# Nanobody design against an Epsilonproteobacteria gamma-glutamylcyclotransferase

Target sequence: MIKNSEFLFVYGTLQRGFNNPFAKFLRKSSIFIGKGYIRGKKYQIKWYPGVKRSLYKKDRVYGEIYKIFNSKALFRVLDRYEEATKYNFKNFEFIRRKSPVIKNGKIYISWVYFYQS

Starting nanobody, numbered sequentially along the chain: EVQLVESGGGLVQAGGSLRLSCAASGFTFSDWSMYWYRQAPGKEREWVAAINPLGNTDYADSVKGRFTISRDNSKNTVYLQMNSLKPEDTAVYYCNVDLIDSSGGRRYYWGQGTQVTVSS

Predicted complex (target, then binder):
């Protein structure tokens, strides 16, 4: 039985234009679906962006949607990347949650790294 | 120079099968996802299938269960096996790769396309 499709939405340094090992790992182990957006506001947090959710229709954060096949293995790698590169302290700055992502009117329920603090 | 060359198109009756090939050169084929697109007359080019370096595949809903994408890294070739063809599958089929160069720049490469015509 085929399990439900899972997706990841990225808006920062994991996108296709970044040449770090984790962006490369994502690209090799997933399939790029296209560009889309979430309802949210993007903030500059030191040297990297963070996104908080927004209820306002005009608040859009554009990024990339990837279909993922082995979410356990992928998130073991990516969660450590987010912790290692974006936390100088163990402050839980980012949390991974599912969110609707819109691409050409179609909704992809995707995992997203949201900024908390 | 990156080159993608499609072959295997032709005229086939509805219900028939065709196998398309795309020979790739000029880049490290095994490191990159490969894509098939198609464009019917008067329509926008649409995605059909994708295969990543690990062998995972994905398909447009209109072709699931009928088309199979595969790759042979020893021959730098990606394939599209098309079964149970319908007149709606009539289009020029294009092979595509989306490369990231060493400086992080994106480059999109397309083949010249191969015509598939499905008659009733």

All structures and outcomes here were predicted by computation, and no affinity was measured.

## CDR1 and CDR2 near target residues 28–31, 67 and 69

Variant 1 changed asparagine 56 to glutamate and aspartate 58 to alanine, and was predicted to bind less readily than its parent, the best design so far. In the parent, Asn56 lay against target Phe69 and Asp58 formed a salt bridge with target Lys67. The mutations removed that charge pair and may have put an acid beside an aromatic ring, but the variant could not be placed reliably on the target.

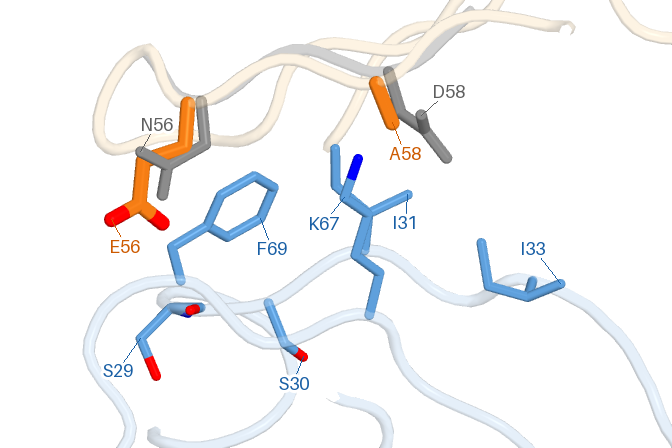
Asparagine 56 to glutamate and aspartate 58 to alanine near target Lys67 and Phe69, with old side chains gray, new ones orange and target residues blue. These views use one predicted model apiece and draw its polar contacts as dashes; the description keeps to bonds found in a majority of the models.

With aspartate 31 to glycine and alanine 50 to tryptophan in variant 2, predicted binding fell sharply. Asp31 had paired with target Lys28, and Ala50 had rested on target Ile31. Glycine cannot form a salt bridge, and tryptophan may have been too large for the space beside Ile31. No dependable model of the complex emerged to test either idea.

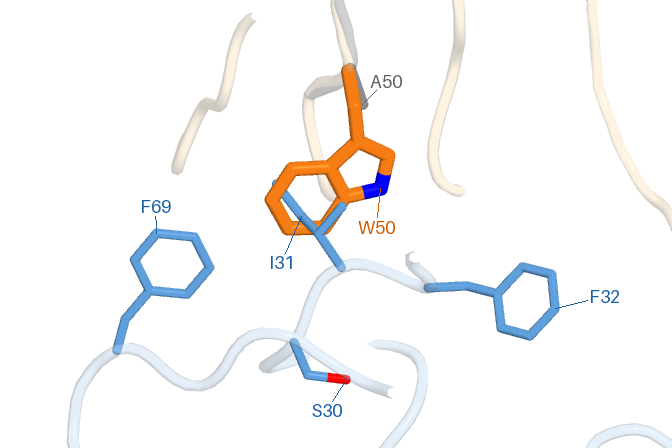
Alanine 50 to tryptophan, overlaid on the parent's pose, with target Ser30, Ile31 and Phe32.

According to the prediction, variant 3, with aspartate 31 to threonine and asparagine 52 to glycine, bound far worse than the parent. Its position on the target was uncertain. The new side chains could supply neither the salt bridge to target Lys28 nor Asn52's hydrogen bond to the backbone of target Ser30, and either loss may have mattered.

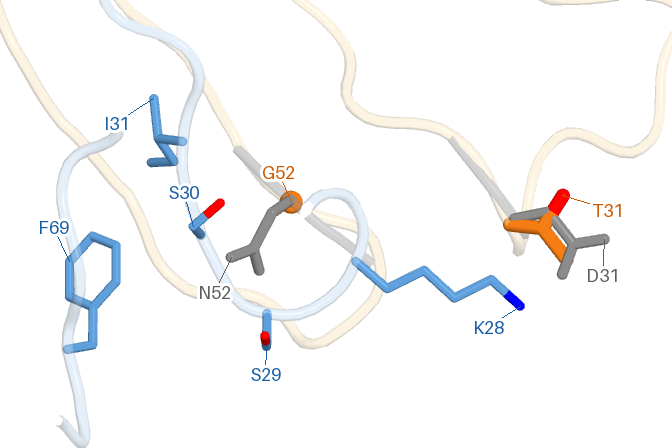
Asparagine 52 to glycine and aspartate 31 to threonine, overlaid on the parent's pose, with target Lys28 and Ser30.

In terms of predicted binding, asparagine 56 to leucine alone (variant 4) was a large step backward. Leucine might seem a natural partner for target Phe69, yet no convincing complex resulted. Asparagine's shape or polar amide may have suited this spot in a way the contacts did not reveal.

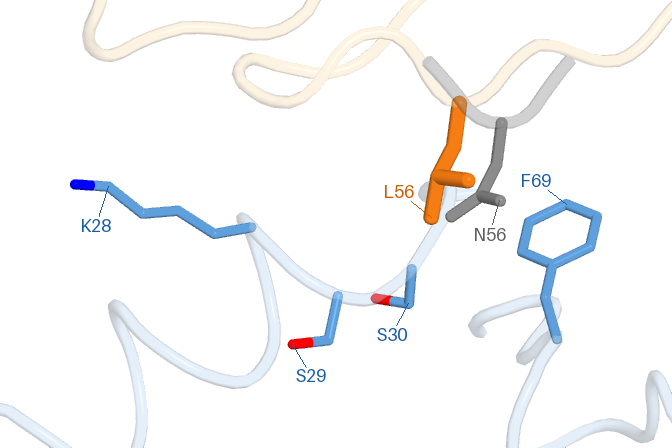
Asparagine 56 to leucine, with target Ser29, Ser30 and Phe69.

## CDR3 at the target's Arg16 loop, with CDR1 and CDR2

Variant 5 combined threonine 57 to isoleucine, isoleucine 100 to phenylalanine and arginine 106 to tryptophan, and was expected to bind less readily. In the parent, Thr57 only grazed target Ile31 and Phe69, Ile100 touched target Arg16 and Arg27, and Arg106 sat near the like charges of target Arg16 and Lys35. Removing that repulsion could have helped, but the combination had no reliable binding geometry to explain the decline.

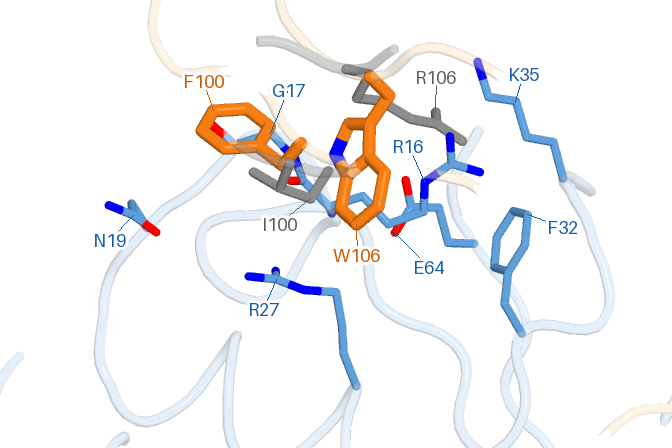
Arginine 106 to tryptophan and isoleucine 100 to phenylalanine, with target Arg16, Arg27 and Lys35.

When variant 6 joined aspartate 58 to alanine with isoleucine 100 to phenylalanine and arginine 106 to tryptophan, computed binding went down. The complex was again poorly defined. Two aromatic rings introduced together may have crowded CDR3 against the target's Arg16 loop, though the salt bridge to target Lys67 was also removed.

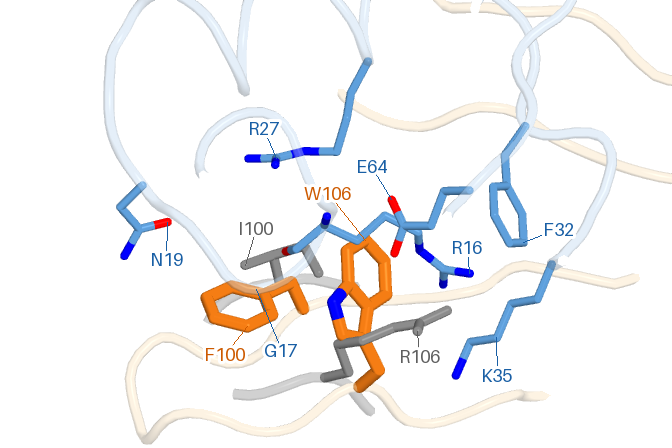
Arginine 106 to tryptophan and isoleucine 100 to phenylalanine, with target Arg16, Gly17, Asn19 and Arg27.

Variant 7, carrying aspartate 31 to tryptophan, aspartate 58 to isoleucine and arginine 106 to tryptophan, was modelled as binding worse than the parent. It gave up the acidic partners of both target Lys28 and Lys67, a plausible cost on such a basic surface. Without a trustworthy structure, no single mutation could be blamed.

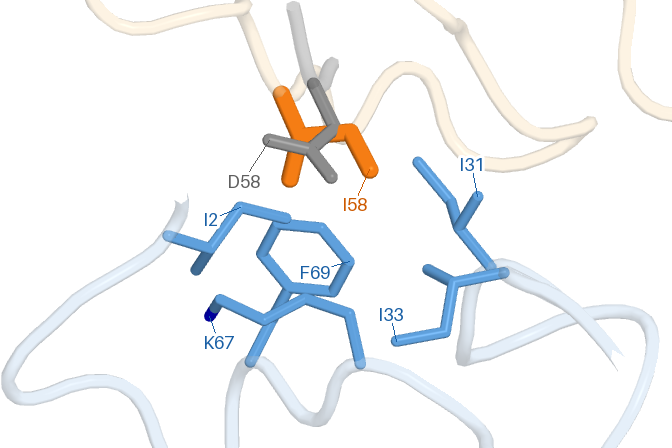
Aspartate 58 to isoleucine, with target Ile31, Ile33 and Lys67.

## The target's Ile31–Ile33 strand

For predicted binding, threonine 57 to isoleucine with aspartate 58 to alanine (variant 8) was an improvement over the parent. Ile57 still only brushed target Ile31 and Phe69, while Ala58 traded the salt bridge with target Lys67 for contact with target Ile31. Binder Tyr35 now lay against target Phe32 and hydrogen-bonded to its backbone, and framework Trp47 met target Ile33.

Binder Asp31 lost its salt bridge to target Lys28, and Ile100 left target Arg16. The nanobody appeared to have settled onto the hydrophobic strand, which seemingly outweighed those losses. Each mutation had appeared in a weaker combination, so neither earned the credit alone. This variant became the parent.

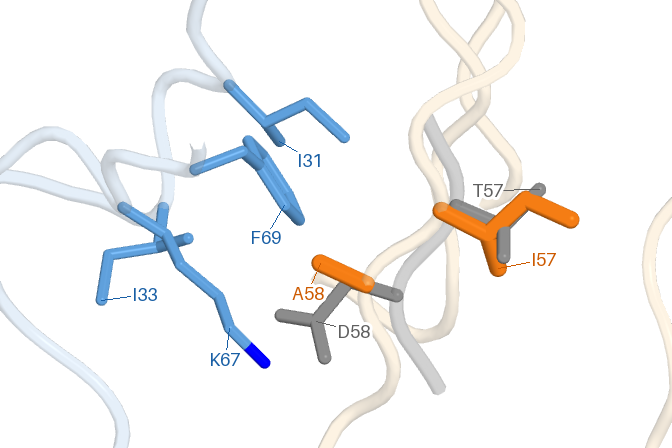
Aspartate 58 to alanine and threonine 57 to isoleucine, with target Ile31, Ile33, Lys67 and Phe69.

## Around target Asn19, Lys28 and Phe69

Variant 9 changed glycine 104 to asparagine and arginine 106 to tryptophan, and was predicted to bind more readily. Arg106 had touched target Arg16 and Gly17, with its positive charge close to that of Arg16. Trp106 spread across target Gly17, Phe18, Asn19, Lys24 and Arg27 and hydrogen-bonded to the Phe18 backbone. A broad, neutral ring probably suited this basic patch better, at least in this parent. Asn104 made no lasting contact where glycine had skimmed target Asn19, but its effect was not isolated. Both mutations were kept.

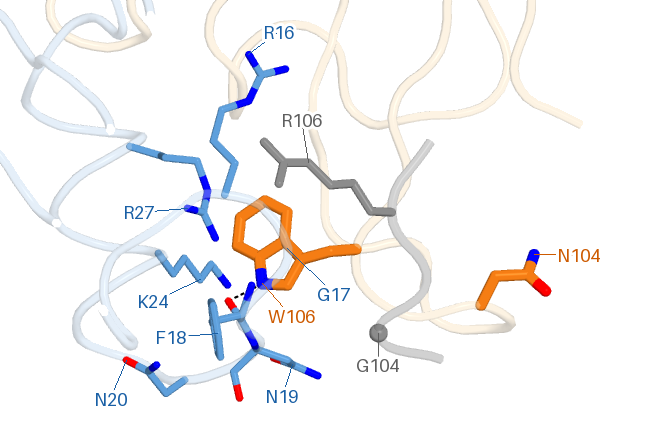
Arginine 106 to tryptophan and glycine 104 to asparagine, with target Arg16, Gly17, Phe18, Asn19, Lys24 and Arg27.

With asparagine 56 to glutamate and isoleucine 100 to phenylalanine in variant 10, expected binding dropped steeply. Asn56 had still rested on target Phe69, while Ile100 had only light contact with target Asn19 and Lys24. The variant found no well-defined position, consistent with the earlier replacements of Asn56.

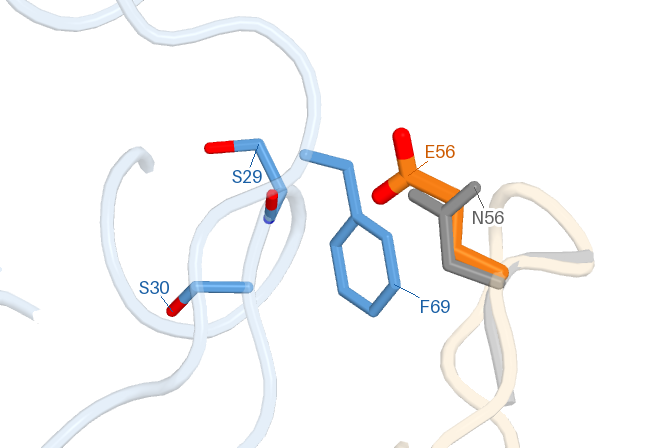
Asparagine 56 to glutamate, with target Ser29, Ser30 and Phe69.

The prediction had variant 11, isoleucine 100 to phenylalanine alone, binding worse than the parent. Phe100 made fuller contact with target Asn19, but binder Trp106 lost its packing against target Phe18, so the two rings may have competed for the loop. The decline was smaller than in variant 10, suggesting that Glu56 had carried its own cost.

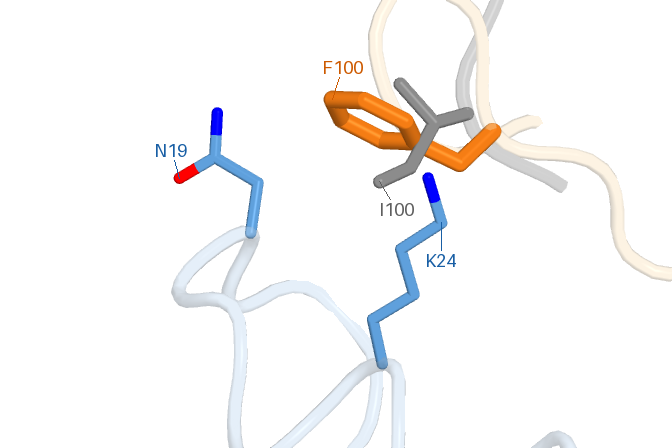
Isoleucine 100 to phenylalanine, with target Asn19 and Lys24.

Variant 12 combined phenylalanine 29 to valine, tryptophan 32 to glutamate and isoleucine 100 to phenylalanine, and its computed binding was an improvement on the parent's. Trp32 had simply leaned on target Lys28, whereas Glu32 formed a salt bridge with it. Phe100 again met target Asn19, and binder position 29 had no stable contact before or after. Comparison with variant 11 tied the gain to adding the two CDR1 mutations, most plausibly through the new charge pair. All three were carried forward.

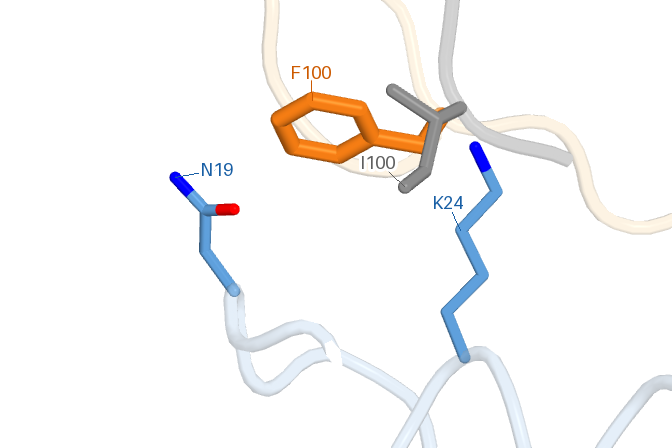
Isoleucine 100 to phenylalanine, with target Asn19 and Lys24.

Variant 13 changed only glycine 105 to arginine and was predicted to bind more readily. Neither residue held a contact with the target. Elsewhere, binder Phe100 reached target Gly17, Asn104 hydrogen-bonded to target Asn19, and Asn52 settled against target Ile31. Hydrogen bonds from binder Trp106 and Tyr108 to the backbone of target Phe18 and Gly17, respectively, were lost. The benefit was probably indirect, since replacing a flexible glycine can reshape a loop. This variant became the parent.

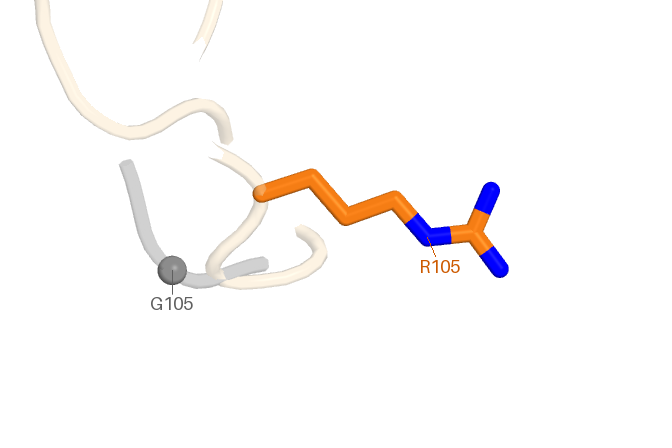
Glycine 105 to arginine, with no target residue near enough to be drawn.

## Along target residues 27–32

With aspartate 31 to threonine, isoleucine 57 to valine and alanine 58 to arginine in variant 14, predicted binding went down greatly. In the parent, Asp31 made a backbone hydrogen bond with target Lys28, Ile57 was marginal to the interface, and Ala58 sat on target Ile31. A long, positive arginine may have fitted poorly there, close to target Lys67, but no reliable complex was available to confirm this.

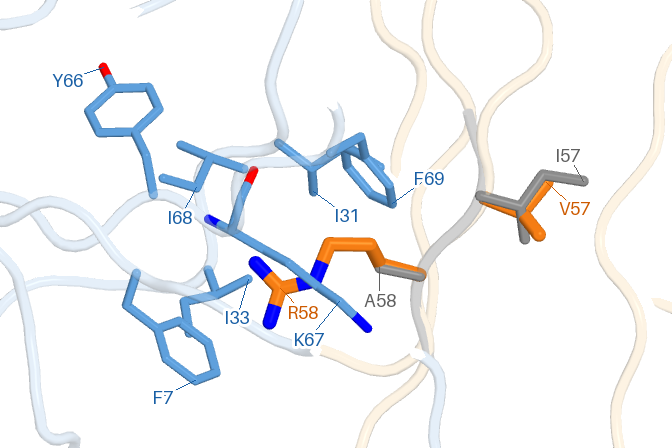
Alanine 58 to arginine and isoleucine 57 to valine, overlaid on the parent's pose, with target Ile31, Lys67 and Phe69.

According to the model, variant 15, with serine 33 to glutamine and aspartate 98 to glutamate, bound much worse than the parent. Ser33 had hydrogen-bonded to the backbone of target Arg27, whereas Gln33 bonded to that of target Ser30 and touched target Ile31. Glu98 kept the negative charge but lost the salt bridge to target Arg16.

Binder Tyr108 gained a hydrogen bond to target Arg16, but Tyr35 and Asn104 lost their hydrogen bonds and Phe100 left target Gly17. The longer side chains seem to have disturbed a close fit.

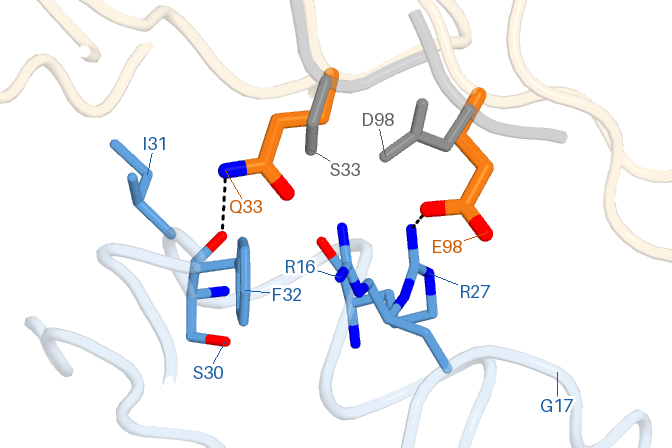
Serine 33 to glutamine and aspartate 98 to glutamate, with target Arg16, Arg27, Ser30 and Ile31.

In predicted binding, aspartate 31 to tryptophan with isoleucine 51 to arginine (variant 16) was a step backward. Trp31 preserved the backbone hydrogen bond with target Lys28, and binder position 51 stayed out of contact. CDR3 rearranged: Asp98 gained a salt bridge to target Arg27, and Trp106 gained contacts with target Phe18 and Lys24 but left Arg16. The Phe100 contact with target Gly17 and the Asn104 bond to target Asn19 disappeared. These mixed changes did not clearly explain the result.

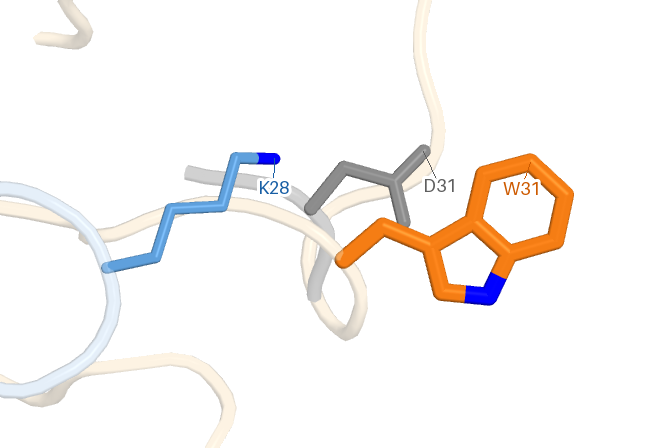
Aspartate 31 to tryptophan, with target Lys28.

Variant 17 changed serine 33 to arginine, leucine 54 to asparagine and asparagine 56 to leucine, and was expected to bind far less readily. The original residues had met the target's Arg27 backbone, Ser29 and Phe69, respectively. The complex could not be modelled with confidence. Leu56 had already fared badly alone, and Arg33 may have added bulk and positive charge beside target Arg27.

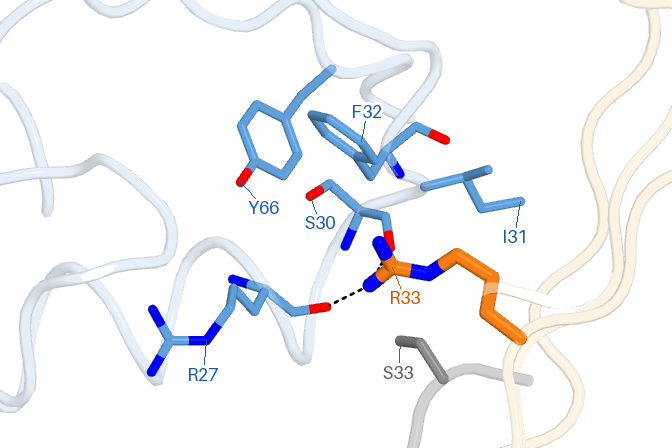
Serine 33 to arginine, with target Arg27, Ser30 and Ile31.

After tyrosine 35 to valine and proline 53 to tyrosine in variant 18, computed binding fell heavily. Valine lacks the ring and hydroxyl with which Tyr35 had covered target Ile31 and Phe32 and bonded to the Phe32 backbone. A tyrosine may also have been too bulky where Pro53 had touched target Lys28. The binding geometry remained unresolved.

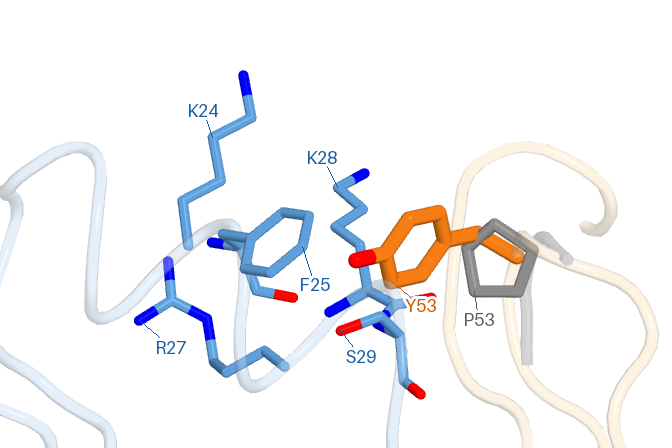
Proline 53 to tyrosine, overlaid on the parent's pose, with target Arg27, Lys28 and Ser29.

Variant 19, with tyrosine 35 to serine, alanine 58 to tyrosine and phenylalanine 100 to tryptophan, was predicted to bind far worse than the parent. Serine was probably too short to replace Tyr35 on the strand. The larger residues may have crowded target Ile31, where Ala58 had sat, and target Gly17 to Asn19, where Phe100 had lain. With no credible placement, these causes could not be separated.

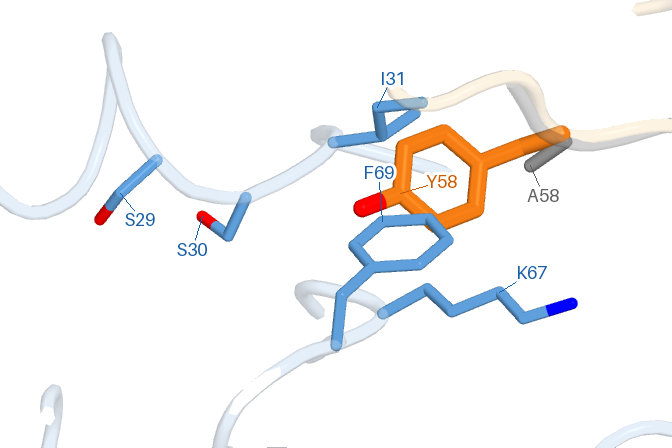
Alanine 58 to tyrosine, overlaid on the parent's pose, with target Ile31, Lys67 and Phe69.

## The whole interface

The best design was variant 13, which had a confidently modelled interface and was predicted to bind far better than the starting nanobody. It carried the mutations of variants 8, 9, 12 and 13.

Final sequence: EVQLVESGGGLVQAGGSLRLSCAASGFTVSDESMYWYRQAPGKEREWVAAINPLGNIAYADSVKGRFTISRDNSKNTVYLQMNSLKPEDTAVYYCNVDLFDSSNRWRYYWGQGTQVTVSS

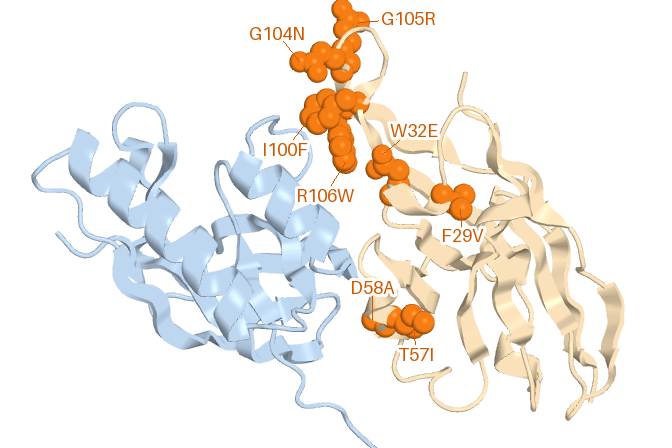
The final complex, with the target pale blue, the nanobody pale orange and side chains that differ from the start as orange spheres.

On the target's Ile31–Ile33 strand, the predictions favored aromatic binder residues at Tyr35 and Trp47, with small alanines at 50 and 58. Short polar side chains, Ser33 and Asn52, suited the backbone of target Arg27 and Ser30. Binder Pro53, Leu54 and Asn56 lined up with target Lys28, Ser29 and Phe69.

The target's basic residues were matched by well-placed binder acids: Glu32 for Lys28, Asp98 for Arg16 and Asp61 for Lys106. On the Arg16–Asn19 loop, the predictions favored binder Trp106 and Asn104, together with Phe100 when CDR1 carried Val29 and Glu32. Arginine was preferred to glycine at binder position 105, apparently for its effect on the loop.

The predictions argued against replacing binder Asn56, and against combinations that shrank Tyr35, enlarged positions 33, 50, 53 or 58, or lengthened Asp98. Most of those warnings came from mutations made together, and the same mutation could fare differently with different partners.